Side-chain replacements in a minibinder against an EthD domain-containing protein

The site on this target, an EthD domain-containing protein from Herpotrichiellaceae, mixed aromatic and aliphatic side chains with charged residues and exposed backbone. A binder had to cover the nonpolar surface without stripping polar groups of water and leaving them unpaired. All structures and effects on binding were computed, not measured.

Target: MATKQRMVKLSLFARRKHHLSEDEFQEYWSGTHKALATEWLAKYGIVRYTQSTHHPHFMKQYHTPSKLVSSALAGFPVLKNAKKLDFDGVGEFLMPDVSCFQRAREDPYYTEVIAPDEDKLFDWGSVEWTVGWEEVYIKDGKVVDLPFGDNAEEMAK

Starting 63-residue binder: MEIERYEVEVEVNGRRVRIPIELPRRSGGLPFVPVEHEGQRLILIVQLDDDRRQRRAIAIIQD

Predicted starting complex, target first:
């Protein structure tokens, strides 16, 4: 039976440490830090992990919107007063159940390797987060109009 | 590493409750704490501020 899965999405938004440039932050995060983290996350059932950072095309130095972005927002009056989030990056984790992330953090690898490495990158006082579920309605450019199925059985495939 | 005791206030089944937890004093990150409360297994997501006071916490039922 063709179905789609409702998945838990955790999103963590943070500013970088004060001493890091944007380029230093992005290079280390997508390089060394990602290399330390990905196998560990996959071990505990994280089915998708992504990292997003600012792009100079959209945000100038010091997180000021470019003319391109400012012009686009002017065309949508309801967005004229929208609050811009002040973060340097967001990590997003997709999983069948939030216990996947909890079990991953109970592995000594988290406290011995990952947490110290995170402390090199992020201003912890800046962290904002959301947790909820992701429901997919377009995948690979195509509309998905399917009922939700059993998470565990469908994901194992 | 020193362990500190906290009481976190979260909503469970529409009621605000206080649940005791233990966290390392100098832990960074966003703690995910498994607990049992009135027969329900929960995972608490707990955010503390710079003064180690509760800024935000939620409870997710694990049934």

Each variant was made from the reference, the best design up to that point, and compared with it. Residues belong to the binder unless assigned to the target.

1. D50N and R55V replaced a loop residue and a strand 5 residue that both only grazed target G125. Introducing them gave a decline in predicted binding. The variant could not be placed reliably, and such faint original contacts did not explain the loss.

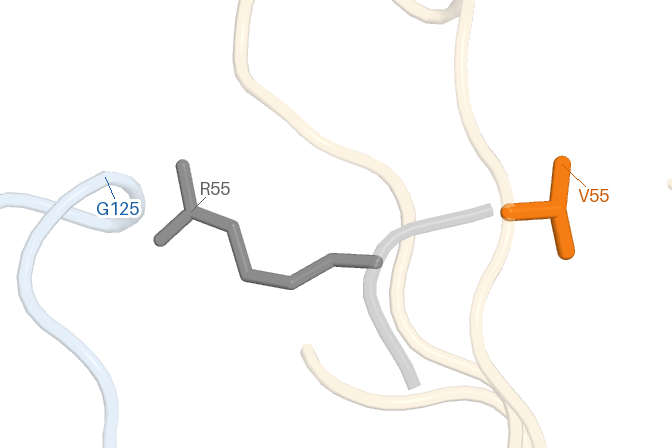
R55V near target G125, with the variant laid onto the earlier design's pose, the old side chain in gray, the new one in orange and target residues in blue. These views use one predicted model apiece and draw its polar contacts as dashes; the text counts only contacts that most of the models share.

2. F32I, P34I, Q47K and R56V spanned strands 3 to 5. F32 had rested against target L10, V98, F101, Q102 and R105, and P34 against target Q102; Q47 had hydrogen-bonded to target V127 and W129, and R56 to the target W129 backbone. The predicted effect on binding was strongly unfavorable. No dependable pose emerged, possibly because aromatic packing and polar pairing were disturbed together.

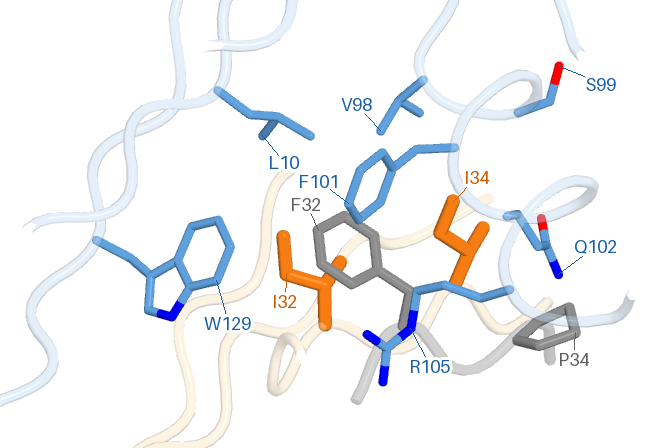
F32I and P34I with target L10, V98, F101, Q102 and R105.

3. M1S, G29P, E36I and R56P came next. M1 and E36 had no lasting target contact, G29 skimmed target R105, Y110 and W124, and R56 lay along target W129. Relative to the reference, predicted binding deteriorated sharply, and the pose was uncertain. Proline restricts the backbone and lacks an amide hydrogen, so it may have distorted the loop or strand 5.

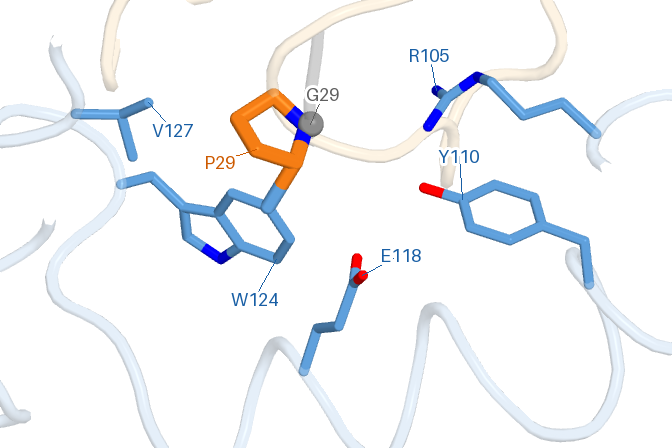
G29P with target R105, Y110 and W124.

4. P34S, I43L, I58S and I60M changed the nonpolar face of the sheet. P34 had met target Q102; I43, target V98, S99 and Q102; I58, target W129; and I60, target V98 and V131. With these replacements, the binder was predicted to bind much worse and had no reliable placement. The serines removed nonpolar surface, and losing strand-favoring isoleucines may also have loosened the sheet.

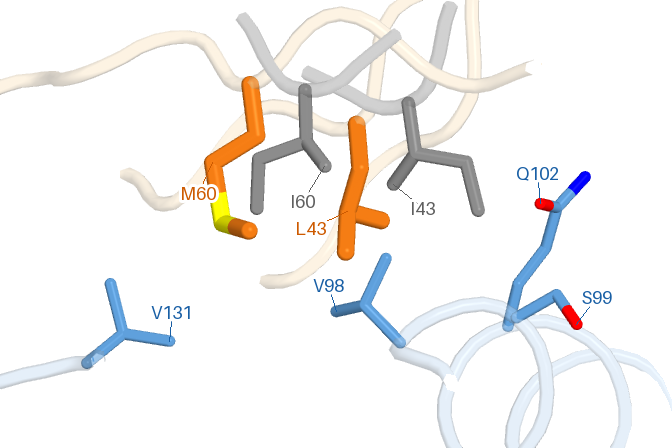
I60M and I43L with target V98, S99, Q102 and V131.

5. I45V and I58L altered neighboring strands where both isoleucines touched target W129, and I45 also touched target V131. Introducing them gave a large decline in predicted binding, with no trustworthy pose. Valine is shorter and leucine branches differently, which suggested that shape mattered here as well as hydrophobicity.

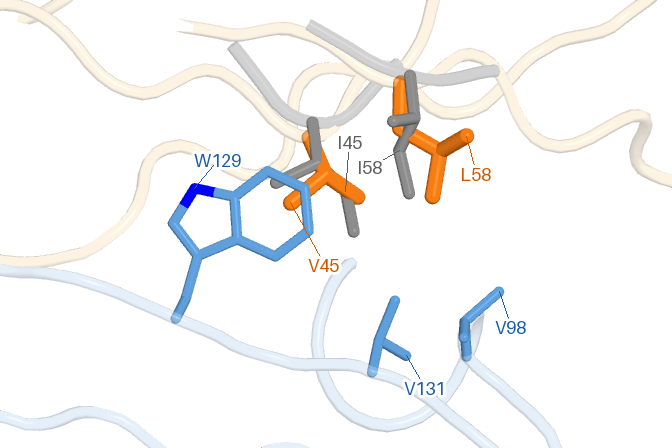
I45V and I58L with target V98, W129 and V131.

6. E4L, in strand 1, and Q54L, in a loop, replaced residues with no persistent target contact. The predicted effect on binding was strongly favorable, and this variant became the reference. Neither leucine engaged the target. Elsewhere, L30 settled against target W124, Q47 hydrogen-bonded to that residue's backbone, and D50 formed a salt bridge with target K17, while F32 lost target L10 and I45 lost target V131. The effect was presumably indirect, perhaps through the binder's own conformation.

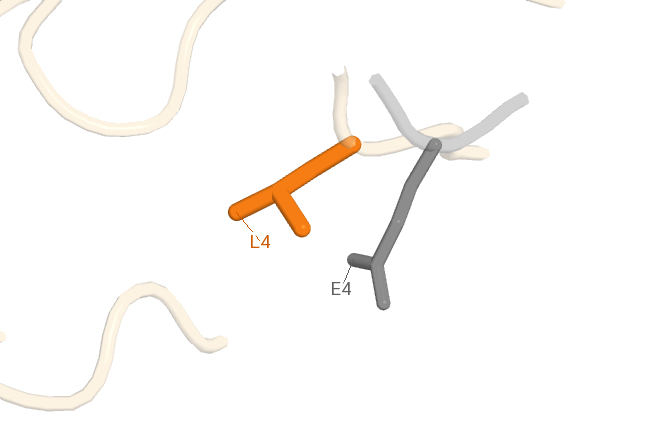
E4L, with no target residue close enough to be drawn.

7. P31F, R41D, Q47L and Q62R were combined. Q47 had hydrogen-bonded to target W129 and the backbone of target W124 and V127; P31 brushed target R105, Q62 brushed target D97 to S99, and R41 made no regular contact. Relative to the reference, predicted binding deteriorated sharply. L47 touched target V127 without hydrogen bonds, and L30 left target W124. R26 and S27 gained polar contacts with target D119, hinting at a shifted loop, but no single replacement could be blamed.

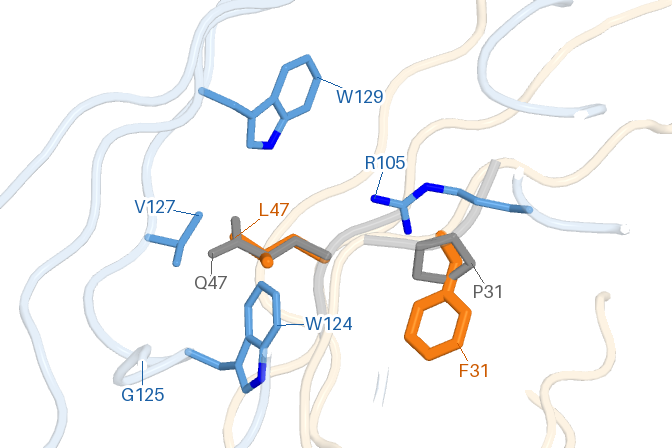
Q47L and P31F with target R105, W124, V127 and W129.

8. F32V and I60W changed strand residues that both touched target V98, with F32 also covering target F101, Q102 and R105. With this pair, the binder was predicted to bind worse. V32 no longer reached target V98, whereas W60 spread across target V8, V98, V131 and W133, and R55 lost its packing against target G125. Added bulk at the edge apparently did not offset a smaller central side chain, or was itself disruptive.

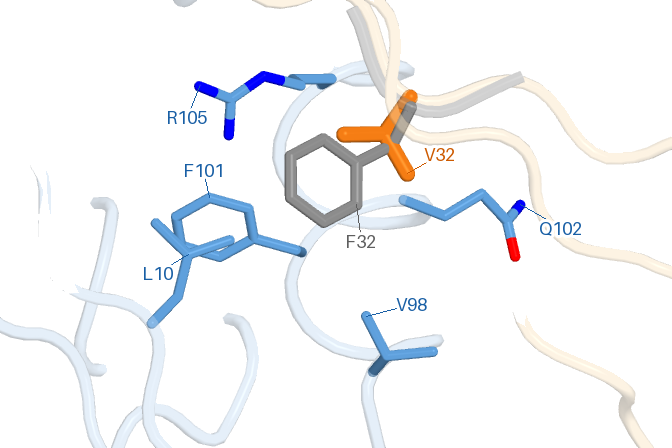
F32V with target L10, V98, F101, Q102 and R105.

9. D49L and R55Q flanked the loop between strands 4 and 5. D49 had grazed target W124 and G125, and R55 had lain against target G125, hydrogen-bonding to its backbone. Introducing them gave a large decline in predicted binding. L49 remained peripheral and Q55 disengaged. L30 and Q47 lost target W124, and the salt bridge from D50 to target K17 broke, so this wider loosening probably outweighed new R26 contacts with target Y110 and A115.

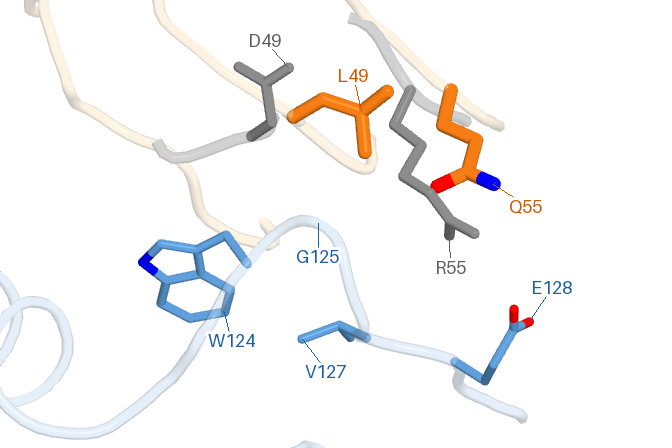
R55Q and D49L with target W124, G125, V127 and E128.

10. I45L and D50Q were paired. I45 had touched target W129, and D50, though close to the like charge of target D123, had paired with target K17 and the target W124 backbone. The predicted effect on binding was strongly unfavorable. L45 added target V131, but Q50 only skimmed target W124, which L30 and Q47 also lost. Glutamine may have been too long for the hydrogen-bond geometry at position 50.

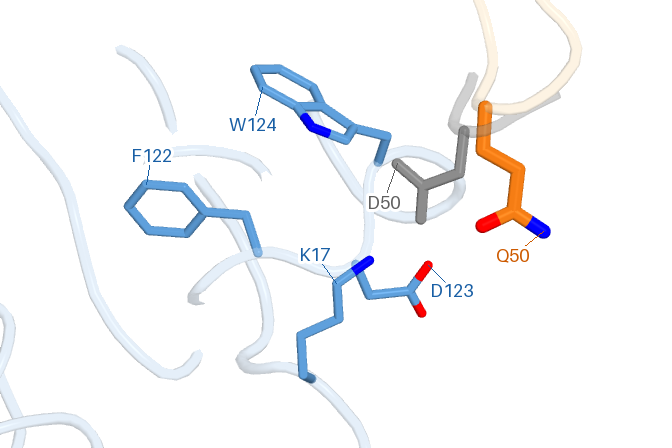
D50Q with target K17, F122, D123 and W124.

11. S27L, G29M, P31Q and R55L were made together. The loop residues S27, G29 and P31 had lightly touched the region of target R105, Y110 and W124, while R55 bonded to the target G125 backbone. Relative to the reference, predicted binding deteriorated sharply. M29 reached target F122, W124 and V127, and Q31 hydrogen-bonded to target Y110; L27 and L55 made only glancing contact. L30 and Q47 lost target W124, suggesting that methionine displaced a better arrangement.

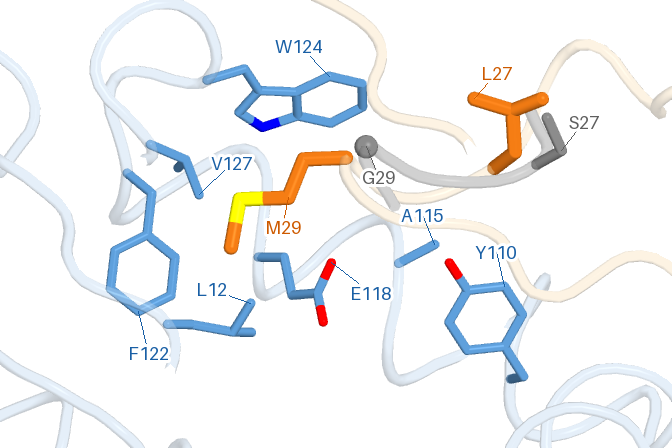
G29M and S27L with target Y110, A115, F122, W124 and V127.

12. L30F and Q47L replaced residues that both engaged target W124 and W129, L30 by packing and Q47 by hydrogen bonds. With these replacements, the binder was predicted to bind about equally well, and the reference was kept. F30 retained both tryptophans and the backbone hydrogen bond to target R105, and added target L10 and L12. L47 lay against target W124 and V127. Greater nonpolar burial may have balanced the lost hydrogen bonds.

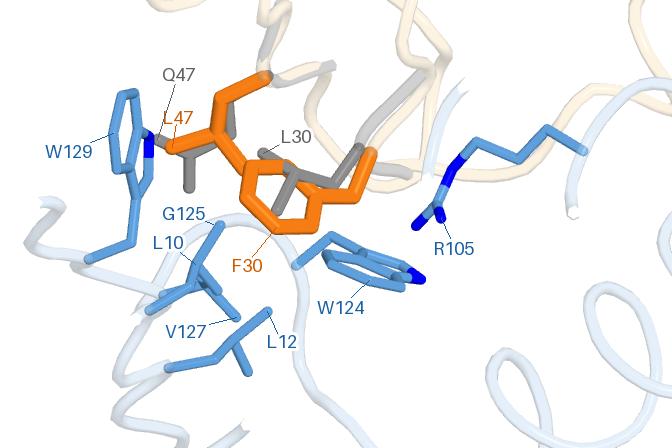
L30F and Q47L with target L10, L12, W124, V127 and W129.

13. G29D, P34A, Q47M and R55L followed. G29 had been near target Y110 and W124, P34 against target Q102, Q47 bonded to target W124, V127 and W129, and R55 bonded to target G125. Introducing them gave a large decline in predicted binding, and the placement was unreliable. A charge beside the aromatic residues, in place of a flexible glycine, was one plausible cause.

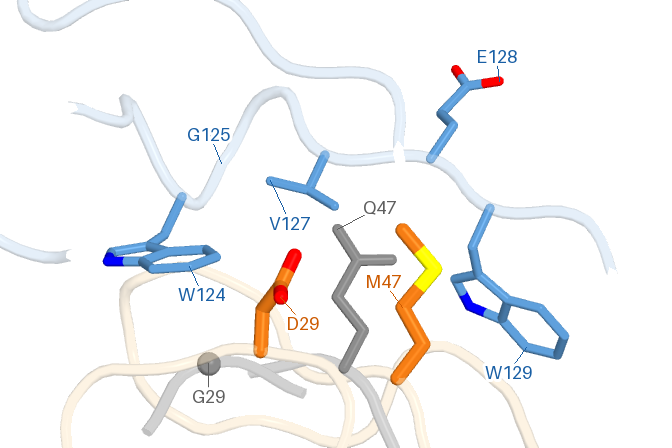
Q47M and G29D with target W124, G125, V127 and W129.

14. P24D, E36T, D50N and R55V were combined. P24 and E36, in strands 2 and 3, had no lasting target contact; D50 paired with target K17 and W124 near target D123, and R55 bonded to target G125. The predicted effect on binding was favorable, and this variant became the reference. N50 lay against target W124 and hydrogen-bonded to target D119 and the backbone of target F122 and W124, while V55 only brushed target G125. R26 gained target T111, G28 gained target Y110, and F32 regained target L10. A neutral amide able to donate hydrogen bonds plausibly suited this acidic region. However, D50N and R55V had lowered predicted binding in variant 1, so the accompanying replacements evidently mattered.

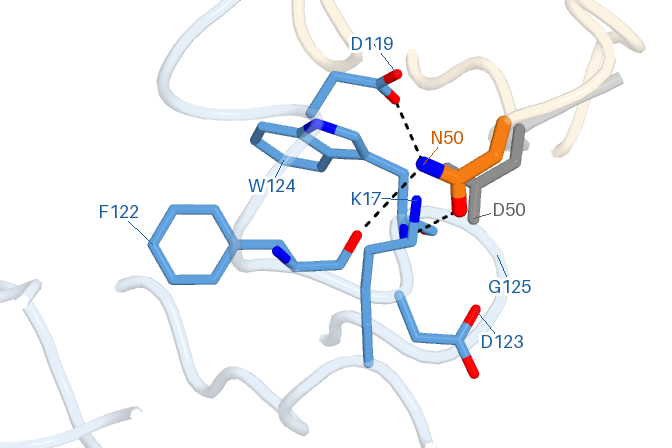
D50N with target K17, D119, F122, D123 and W124.

15. G28V, F32H, Q47Y and N50H all changed contact residues. G28 had bonded through its backbone to target Y110, F32 covered the patch around target F101, and Q47 and N50 bonded to backbone around target W124. Relative to the reference, predicted binding deteriorated sharply, leaving no credible pose. Rings probably could not reproduce the amides' geometry, and histidine offered a more polar surface than phenylalanine.

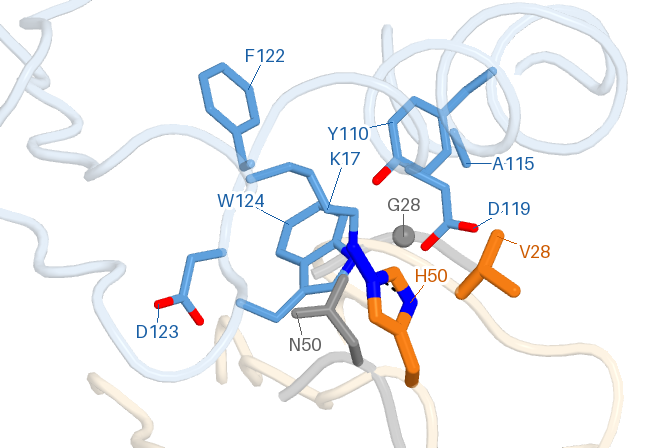
N50H and G28V with target Y110, D119, F122 and W124.

16. S27A and G29P changed loop residues that had grazed target Y110, with S27 also near target T111 and A115, and G29 near target W124. With this pair, the binder was predicted to bind much worse. P29 pressed against target W124 and A27 brushed it, but L30 and Q47 lost that residue and N50 lost target D119. As with methionine, a side chain at position 29 seemed to compete with L30.

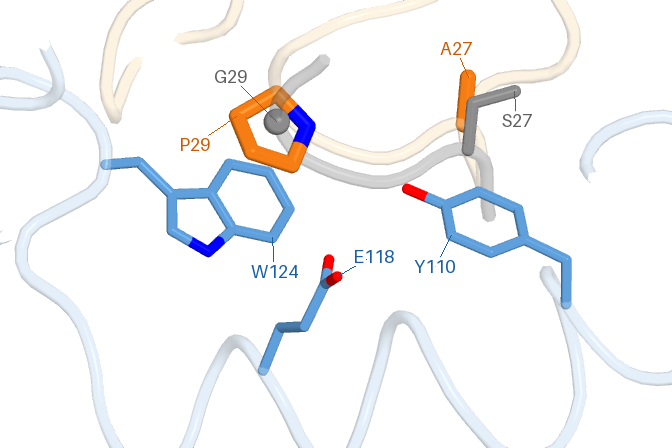
G29P and S27A with target Y110, E118 and W124.

17. R26G, F32K, I45A and I60E were made together. R26 had touched target T111; F32, the patch around target F101; I45, target W129 and V131; and I60, target V98. Introducing them gave a large decline in predicted binding, and no pose was dependable. Charges facing nonpolar surface and truncated side chains probably both contributed.

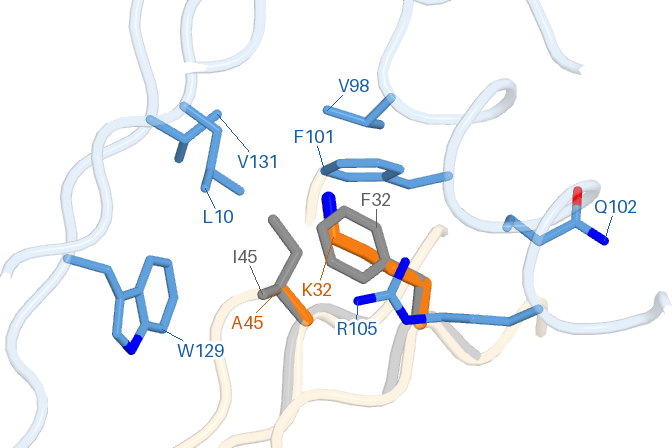
F32K and I45A with target F101, R105, W129 and V131, the variant laid onto the earlier design's pose.

18. G29S, F32A, L48F and D49S came next. G29, L48 and D49 had each skimmed target W124, and F32 had covered target L10, V98, F101, Q102 and R105. The predicted effect on binding was strongly unfavorable. A32 kept only target F101 and Q102, while F48 and S49 stayed peripheral. S29 hydrogen-bonded to target E118 and met target W124, which L30 again lost. An underfilled patch and a rearranged loop were the likely costs.

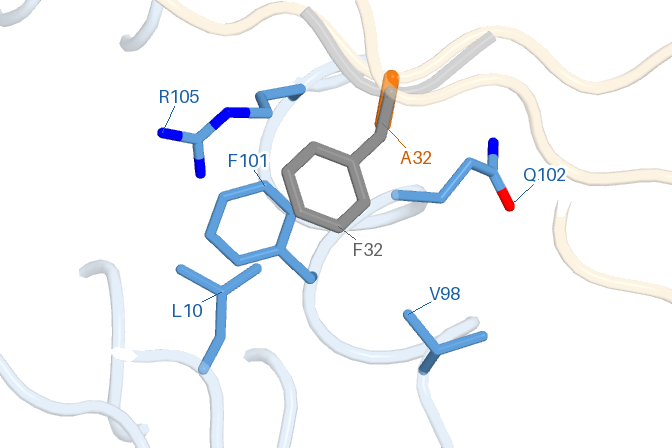
F32A with target L10, V98, F101, Q102 and R105.

Variant 14 was the best design overall, carrying E4L, P24D, E36T, D50N, Q54L and R55V. It was predicted to bind far better than the starting design, with a confidently modelled interface.

Final binder: MEILRYEVEVEVNGRRVRIPIELDRRSGGLPFVPVTHEGQRLILIVQLDNDRRLVRAIAIIQD

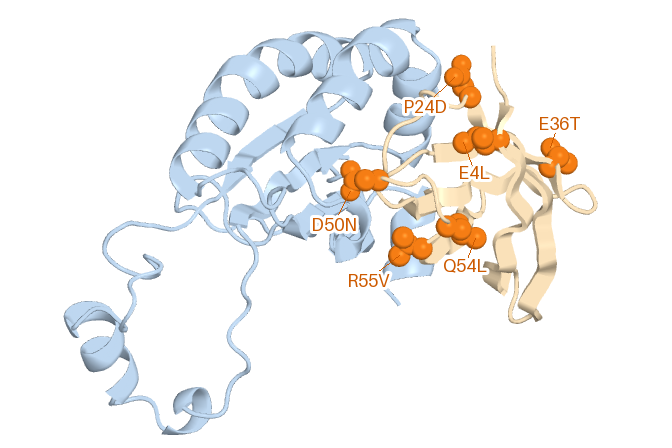
The final complex, with the target in pale blue, the binder in pale orange and side chains that differ from the start as orange spheres.

Because replacements were always made in groups, preferences at single positions remained inferences. The predictions favored a nonpolar sheet face, with phenylalanine at 32 over target L10, V98, F101, Q102 and R105, proline at 34, isoleucines at 43 and 60 beside target V98, and isoleucines at 45 and 58 against target W129. R56 also covered that tryptophan and, in the final design, formed a salt bridge with target E128.

Around target W124, the predictions favored glycine at 29, a large hydrophobic residue at 30, and a short polar side chain at 50, asparagine in the best design. Glutamine at 47 paired with the target backbone, although leucine was tolerated alongside F30. They also favored keeping the leucines at 4 and 54, which lay outside the interface. They weighed against shrinking or charging the nonpolar face, reshaping its isoleucines, lengthening residue 50, and adding a side chain at 29 or any other contact that drew residue 30 away from target W124.